Designing a Minibinder for a Bacterial Monooxygenase

The target is the antibiotic biosynthesis monooxygenase of a Hydrogenedentes bacterium.

Target sequence: MISVIAKIPLQEGKADEFTEAFKEVAKGVATEEGNFLYSLNFSKKEPDLAVIMERYQDKEALGVHSESDHYKAFGPRIKDLVAGPPEVVIMKEIIVA

Starting binder sequence: MSERVRRRLLEYGAEVFIEEFMEGLAEVIREGPDEDEDELQERVDEFLEEFREIWEEIQRRRRRRRRRRRRNQ

A model of the two together, with the target as the first chain:
Amino acid sequence: MISVIAKIPLQEGKADEFTEAFKEVAKGVATEEGNFLYSLNFSKKEPDLAVIMERYQDKEALGVHSESDHYKAFGPRIKDLVAGPPEVVIMKEIIVA
Amino acid sequence: MSERVRRRLLEYGAEVFIEEFMEGLAEVIREGPDEDEDELQERVDEFLEEFREIWEEIQRRRRRRRRRRRRNQ
């Protein structure tokens, strides 16, 4: 299985708007058979840094997500909220408890 | 990245940045190796560096345009 961490810097004060956009894409992600986690997280130390944690069965499932209509619709909704390039790390899951 | 995508990013800037980023990342994932997450991440890292560099150039051009506009006012 594959884990993904995506870190998206947001313009100051845009976390609530980003969260609303995320709720919509998450509805679509829930229909993906190969997705096992899709969570949005913020920490108090970095209130304008959105952290999305994701789990997929394999690279094919990650591809389905990244090419999905609901994911493509997400871009326009967040385009005015981001403050810089996202960071993305794709990892093999070694052990899951 | 293609010259067409680079030109669009420099012309439209932040307005199109995230959509081009998402499209490009999807392509890297689709074309990357199926069974080697380390190699896939290396290709993703190269992609991320390209987009980081273009973001910085977008910001430099925005600052130059603002300075020119102020001088012309």
């Amino acid at each position: 299985m594959i884990s993904v961490i995506a870190k998206i810097p947001l313009q100051e004060g845009k976390a609530d708007e980003f969260t609303e956009a995320f709720k919509e894409v998450a509805k679509g992600v829930a229909t993906e058979e190969g997705n096992f986690l899709y969570s949005l997280n913020f920490s108090k130390k970095e209130p304008d840094l959105a952290v999305i944690m994701e789990r997929y069965q394999d690279k094919e499932a990650l591809g389905v997500h990244s090419e999905s209509d609901h994911y493509k619709a997400f871009g326009p909704r967040i385009k005015d909220l981001v403050a810089g390039p996202p960071e993305v790390v794709i990892m093999k899951e070694i052990i899951v408890a | 990245m293609s010259e067409r995508v680079r030109r669009r990013l420099l012309e439209y800037g932040a307005e199109v940045f995230i959509e081009e980023f998402m499209e490009g990342l999807a392509e890297v994932i689709r074309e990357g190796p199926d069974e080697d997450e380390d190699e896939l991440q290396e290709r993703v890292d190269e992609f991320l560096e390209e987009f980081r560099e273009i973001w910085e150039e977008i910001q430099r051009r925005r600052r130059r345009r603002r300075r020119r506009r102020r001088r012309n006012q």

All structures and binding changes described here are computed predictions, not laboratory measurements.

Variant 1. The starting binder, our first reference, receives three edits: isoleucine 18 to arginine, isoleucine 29 to tyrosine and leucine 40 to lysine. Ile18 lies against target Gly75, Ile78, Lys79, Val82 and Pro86, Ile29 against target Leu62, and Leu40 against target Lys59 and Ile90. The variant is predicted to bind much worse, and no reliable complex emerges. Positive charges probably suit these largely nonpolar sites poorly, especially beside lysines.

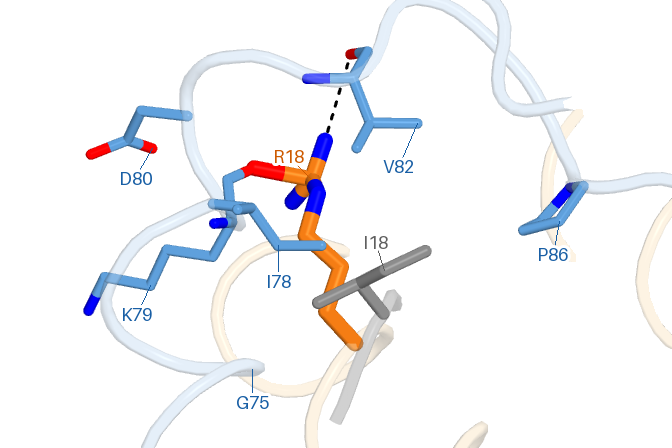
Isoleucine 18 to arginine near target Ile78, Lys79 and Val82, with the old side chain gray, the new one orange and target residues blue. In every panel, a dashed line is a polar contact in that particular model; the discussion ignores those that don't recur across predictions.

Variant 2. The edits are phenylalanine 21 to alanine and isoleucine 29 to alanine. Both lie in the binder's second helix, touching target Pro86 and Leu62 respectively. Predicted binding is much worse. Ala21 makes no lasting contact and Ala29 only grazes target Ser66, suggesting that methyl groups are too short to bury this surface.

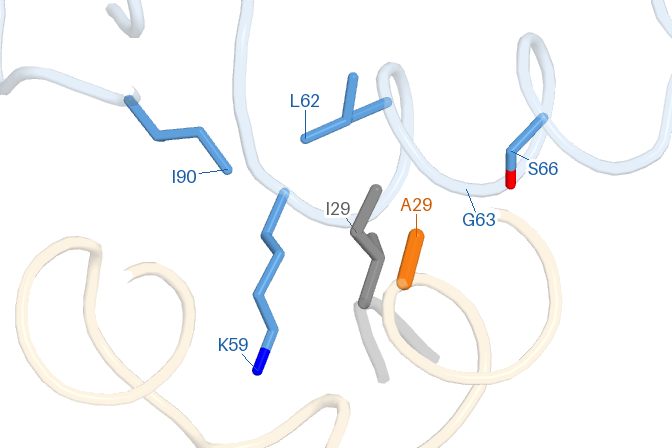
Isoleucine 29 to alanine near target Leu62, Ser66 and Ile90.

Variant 3. This variant changes leucine 25 to alanine, isoleucine 29 to leucine and leucine 40 to isoleucine. The original residues cover target Val88, Leu62 and Ile90 respectively. It is predicted to bind worse. Leu29 still reaches Leu62, but Ala25 leaves Val88 and Ile40 leaves Ile90. Poorer coverage of this target strand is a likely cause.

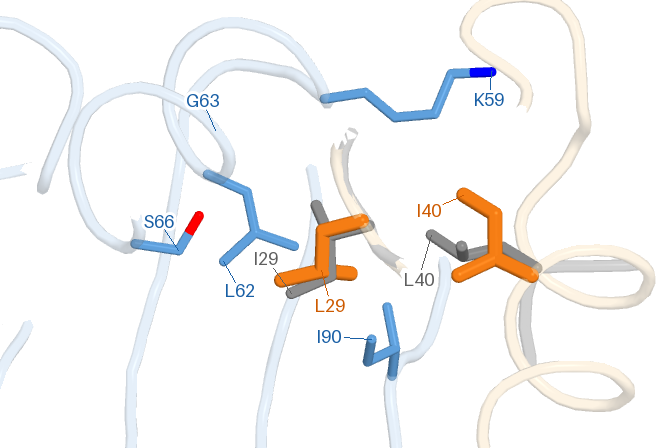
Isoleucine 29 to leucine and leucine 40 to isoleucine near target Lys59, Leu62 and Ile90.

Variant 4. The edits are isoleucine 18 to methionine and leucine 48 to methionine. Ile18 occupies the target patch around Ile78 and Val82, while Leu48, in the third helix, touches target Val88. This design is predicted to bind better and becomes the reference. Met18 keeps the patch, apart from Lys79, and Met48 adds target Glu87. Flexible, unbranched side chains may fit more closely, though either edit could be responsible.

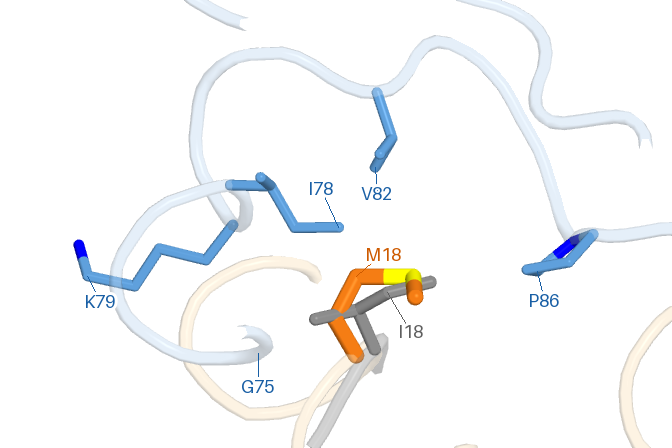
Isoleucine 18 to methionine among target Gly75, Ile78, Val82 and Pro86.

Variant 5. Next come methionine 18 to tyrosine, glycine 32 to glutamate and proline 33 to glutamate. Met18 fills the Ile78 patch. In the binder's loop, Gly32 makes a backbone hydrogen bond to target Lys59, which Pro33 brushes. The prediction is for worse binding. Tyr18 reaches target Ile8 but leaves Gly75, and binder Glu15 loses its salt bridge to target Lys79. The backbone of Glu33 now bonds to Lys59. The bulky ring may displace the helix, or the edits may reshape the loop.

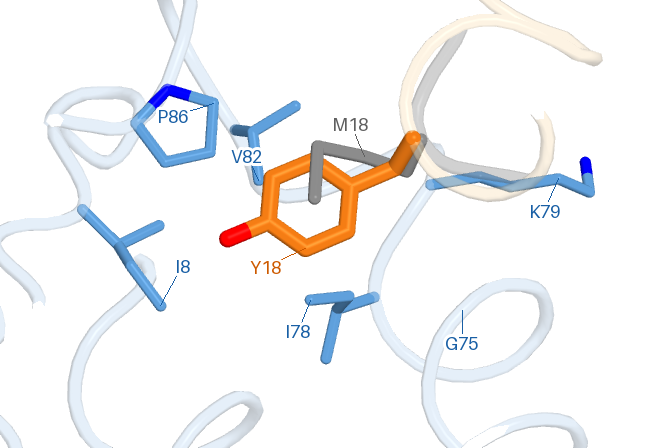
Methionine 18 to tyrosine near target Ile8, Ile78 and Val82.

Variant 6. Here the edits are alanine 14 to phenylalanine and methionine 22 to phenylalanine. Ala14 skims target Lys79, and Met22 rests on target Tyr71, Phe74 and Gly75. Predicted binding is essentially unchanged, so the reference stays. Phe14 remains peripheral, while Phe22 adds target Ile78 but lacks Met22's backbone hydrogen bond to Tyr71. The site apparently accepts a ring without rewarding it.

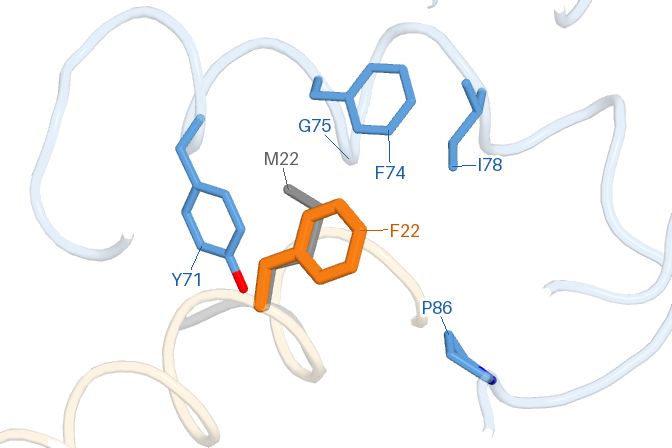
Methionine 22 to phenylalanine beside target Tyr71, Phe74 and Ile78.

Variant 7. The edits are arginine 30 to glycine and arginine 52 to methionine. Arg30 forms a salt bridge with target Glu67 and a backbone hydrogen bond to target Lys59, and Arg52 leans on target Pro85. The variant is predicted to bind about as well and is not adopted. Gly30 loses steady contact, while Met52 keeps Pro85. The salt bridge seems dispensable, perhaps because water competes for both charges.

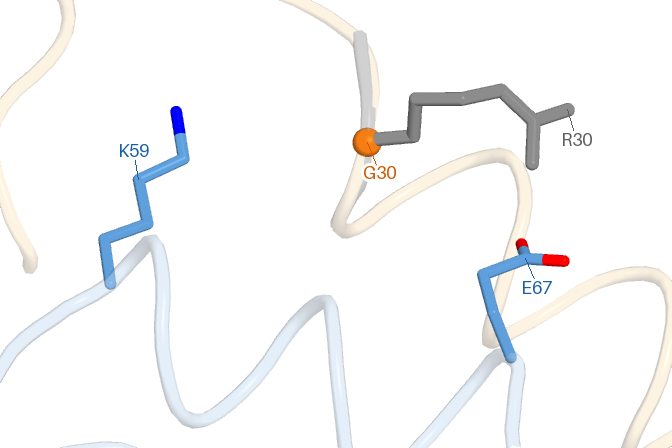
Arginine 30 to glycine near target Lys59 and Glu67.

Variant 8. This variant combines methionine 18 to leucine with isoleucine 29 to threonine. Met18 sits in the Ile78 patch, and Ile29 now touches target Lys59, Leu62 and Ile90. It is expected to bind much worse. Leu18 misses target Val82, and Thr29 retains only Leu62. A smaller, polar residue at 29 probably seals this site poorly, although Leu18 may contribute.

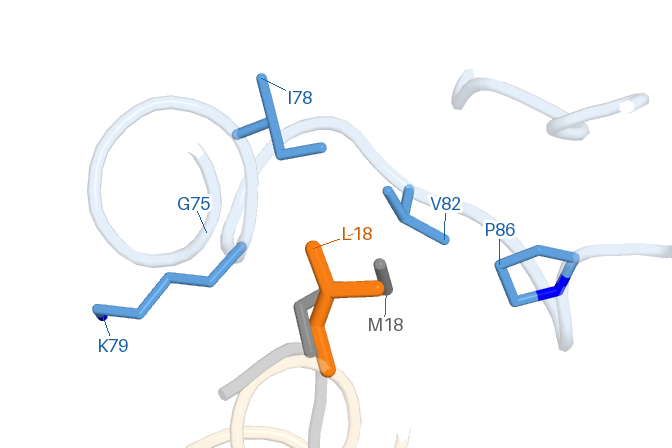
Methionine 18 to leucine near target Ile78, Val82 and Pro86.

Variant 9. The edits are alanine 26 to histidine, arginine 52 to alanine and tryptophan 55 to alanine. Ala26 faces target Ser66, Arg52 meets target Pro85, and Trp55 covers the target loop from Ala83 to Pro85. Much worse binding is predicted, with no dependable placement of the binder. Histidine may crowd Ser66, while the alanines would leave the loop uncovered.

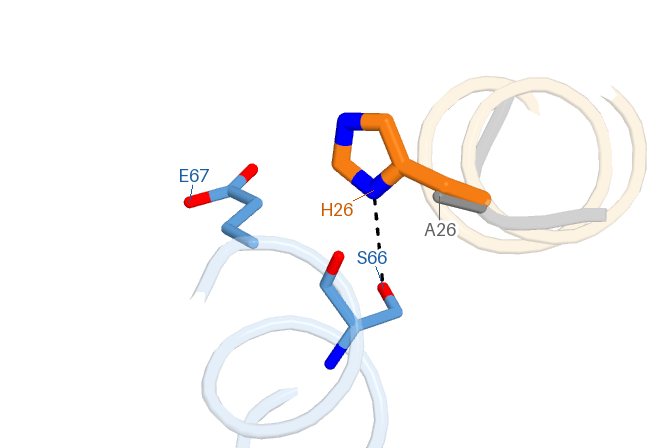
Alanine 26 to histidine beside target Ser66 and Glu67.

Variant 10. Three edits fall in the second helix: glutamate 15 to lysine, phenylalanine 17 to serine and isoleucine 29 to threonine. Glu15 pairs with target Lys79, though it also lies near Asp80. Phe17 touches target Pro85, and Ile29 bridges target Leu62 and Ile90. The result is much worse predicted binding. The salt bridge disappears, Ser17 loses contact, and Thr29 hydrogen-bonds to target Ser66 instead. That bond seems a poor exchange for the lost packing and charge pairing.

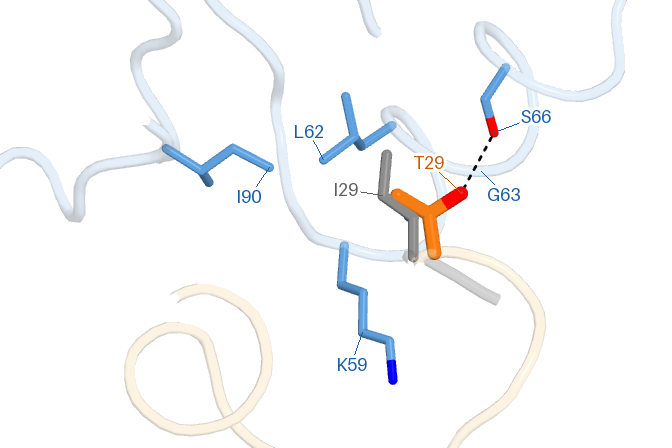
Isoleucine 29 to threonine near target Leu62, Ser66 and Ile90.

Variant 11. The edits are methionine 22 to isoleucine and glutamate 37 to valine. Met22 spans target Tyr71, Phe74 and Gly75, while Glu37, in the third helix, touches target Lys92. Predicted binding stays about level, and the reference is kept. Ile22 retains only Tyr71, whereas Val37 spreads over target Ile2, Ile90, Met91 and Lys92. The loss and gain may cancel, or both may be minor.

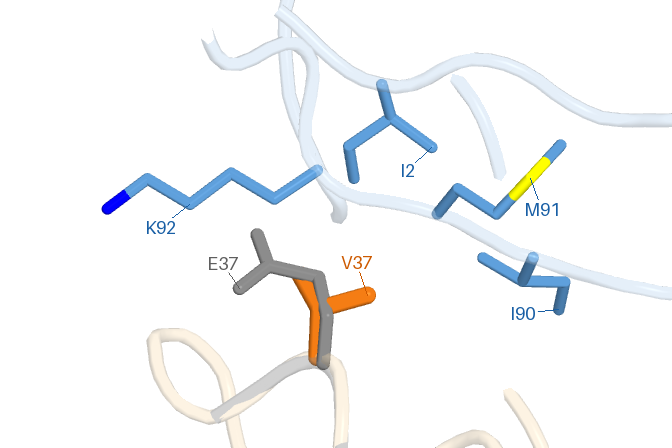
Glutamate 37 to valine near target Ile2, Ile90, Met91 and Lys92.

Variant 12. This variant changes arginine 30 to asparagine, proline 33 to leucine and glutamate 35 to leucine. Arg30 engages target Lys59 and Glu67, Pro33 brushes Lys59, and Glu35 has no stable partner. It is predicted to bind better and becomes the reference. Asn30 lies against target Gly63 and Glu67 and hydrogen-bonds to Ser66. Leu33 covers target Lys59 and Glu60, while Lys59 bonds to the backbone of Leu35 and forms a salt bridge with binder Glu37. Together, the edits seem to fit the binder more closely around this target helix.

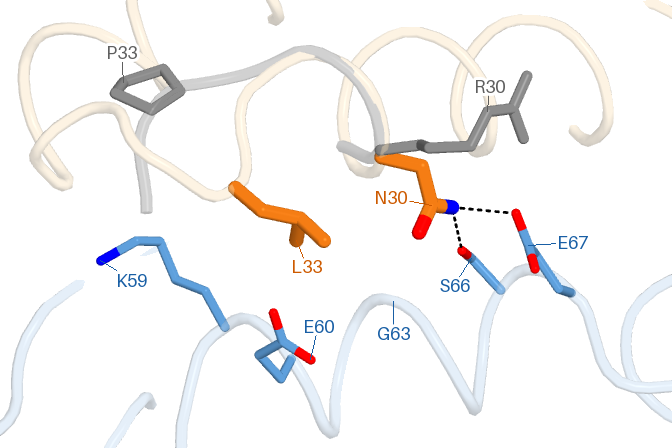
Arginine 30 to asparagine and proline 33 to leucine along target Lys59, Glu60, Ser66 and Glu67.

Variant 13. The edits are glutamate 19 to aspartate, glutamine 41 to glutamate and arginine 52 to phenylalanine. Glu19 grazes target Gly75, Gln41 hydrogen-bonds to the backbone of target Val88 and Ile90, and Arg52 touches target Pro85. The variant is predicted to bind much worse. Asp19 stays peripheral and Phe52 keeps Pro85, but Glu41 shifts its bonding to the backbone of target Lys92. Glutamine can both donate and accept hydrogen bonds along a strand edge, whereas glutamate only accepts, which may explain the decline.

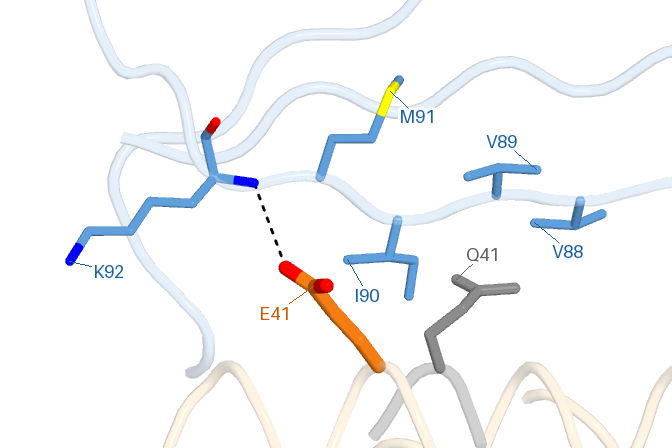
Glutamine 41 to glutamate beside the target strand from Val88 to Lys92.

Variant 14. Next are phenylalanine 21 to tyrosine, isoleucine 29 to alanine and asparagine 30 to threonine. Phe21 meets target Pro86, Ile29 covers target Leu62 and Ile90, and Asn30 bonds to target Ser66. Binding is predicted to be worse. Tyr21 adds a hydrogen bond to the Pro86 backbone, but Ala29 loses its nonpolar partners and Thr30 keeps only target Glu67. Since position 30 tolerated glycine earlier, Ala29 is the likelier cause.

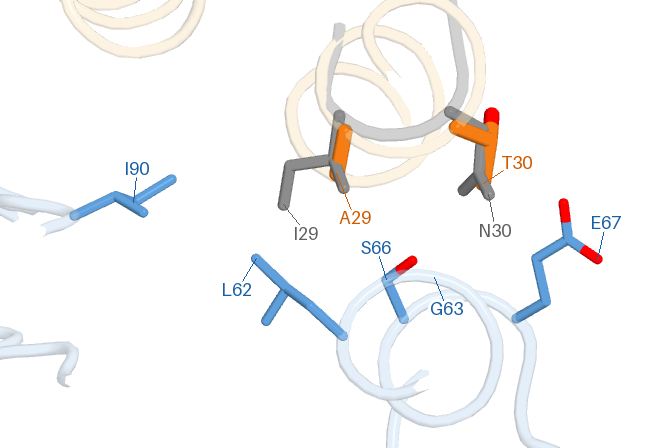
Asparagine 30 to threonine and isoleucine 29 to alanine near target Leu62, Ser66 and Glu67.

Variant 15. The edits are glutamate 19 to proline, arginine 52 to glutamine and tryptophan 55 to tyrosine. Glu19 skims target Gly75, while Arg52 and Trp55 lie on the target loop around Pro85. This design is predicted to bind worse. Pro19 touches target Gly75 and Pro76, Gln52 keeps Pro85, and Tyr55 stays on the loop, hydrogen-bonding to the Ala83 backbone. These contacts do not explain the decline, although proline may strain the binder's helix.

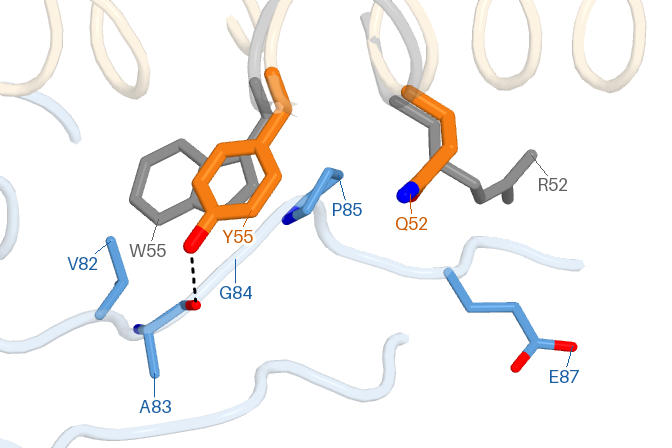
Tryptophan 55 to tyrosine and arginine 52 to glutamine near target Ala83, Gly84 and Pro85.

Variant 16. The edits are glutamate 15 to lysine, glutamate 37 to arginine and leucine 40 to methionine. The glutamates pair with target Lys79 and Lys59 respectively, and Leu40 touches target Ile90. Predicted binding is much worse. Met40 keeps Ile90, but both salt bridges vanish and Arg37 sits near the like charge of target Lys92. The charge reversals are the probable cause.

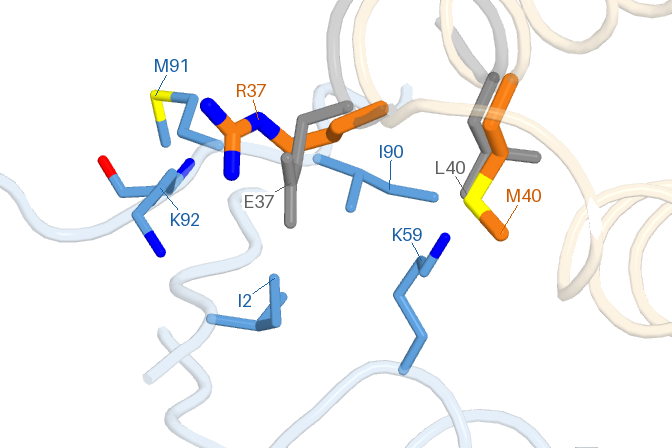
Glutamate 37 to arginine and leucine 40 to methionine near target Lys59, Ile90 and Lys92.

The best design is variant 12, which carries Met18, Asn30, Leu33, Leu35 and Met48. It is predicted to bind better than the starting binder, with a confidently modelled interface.

Final binder sequence: MSERVRRRLLEYGAEVFMEEFMEGLAEVINEGLDLDEDELQERVDEFMEEFREIWEEIQRRRRRRRRRRRRNQ

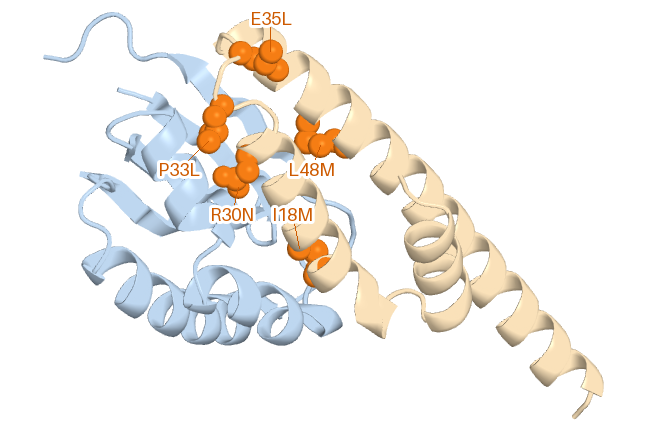
The final complex, with the target pale blue, the binder pale orange and side chains that differ from the start as orange spheres.

Because every variant combines edits, lessons about single positions remain inferences. The predictions favor nonpolar coverage of the target: binder Met18 in the Ile78 and Val82 patch, Ile29 across Leu62 and Ile90, and Leu25, Leu40 and Met48 along the strand bearing Val88 and Ile90. They also favor aromatic rings at binder positions 17, 21 and 55, over target Pro85 and Pro86. Among polar residues, they favor binder Gln41 against the strand backbone and Glu15 beside target Lys79. Binder Asn30, Leu33 and Leu35 are favored as a set, along the target helix from Lys59 to Glu67.

Binder position 22 accepts several hydrophobic shapes, position 37 tolerates valine and position 52 tolerates methionine. The predictions argue against shrinking the nonpolar anchors, crowding position 26, placing proline within the second helix, or bringing positive charge near the target's lysines. Above all they favor keeping Ile29, since every variant that replaces it is predicted to bind worse.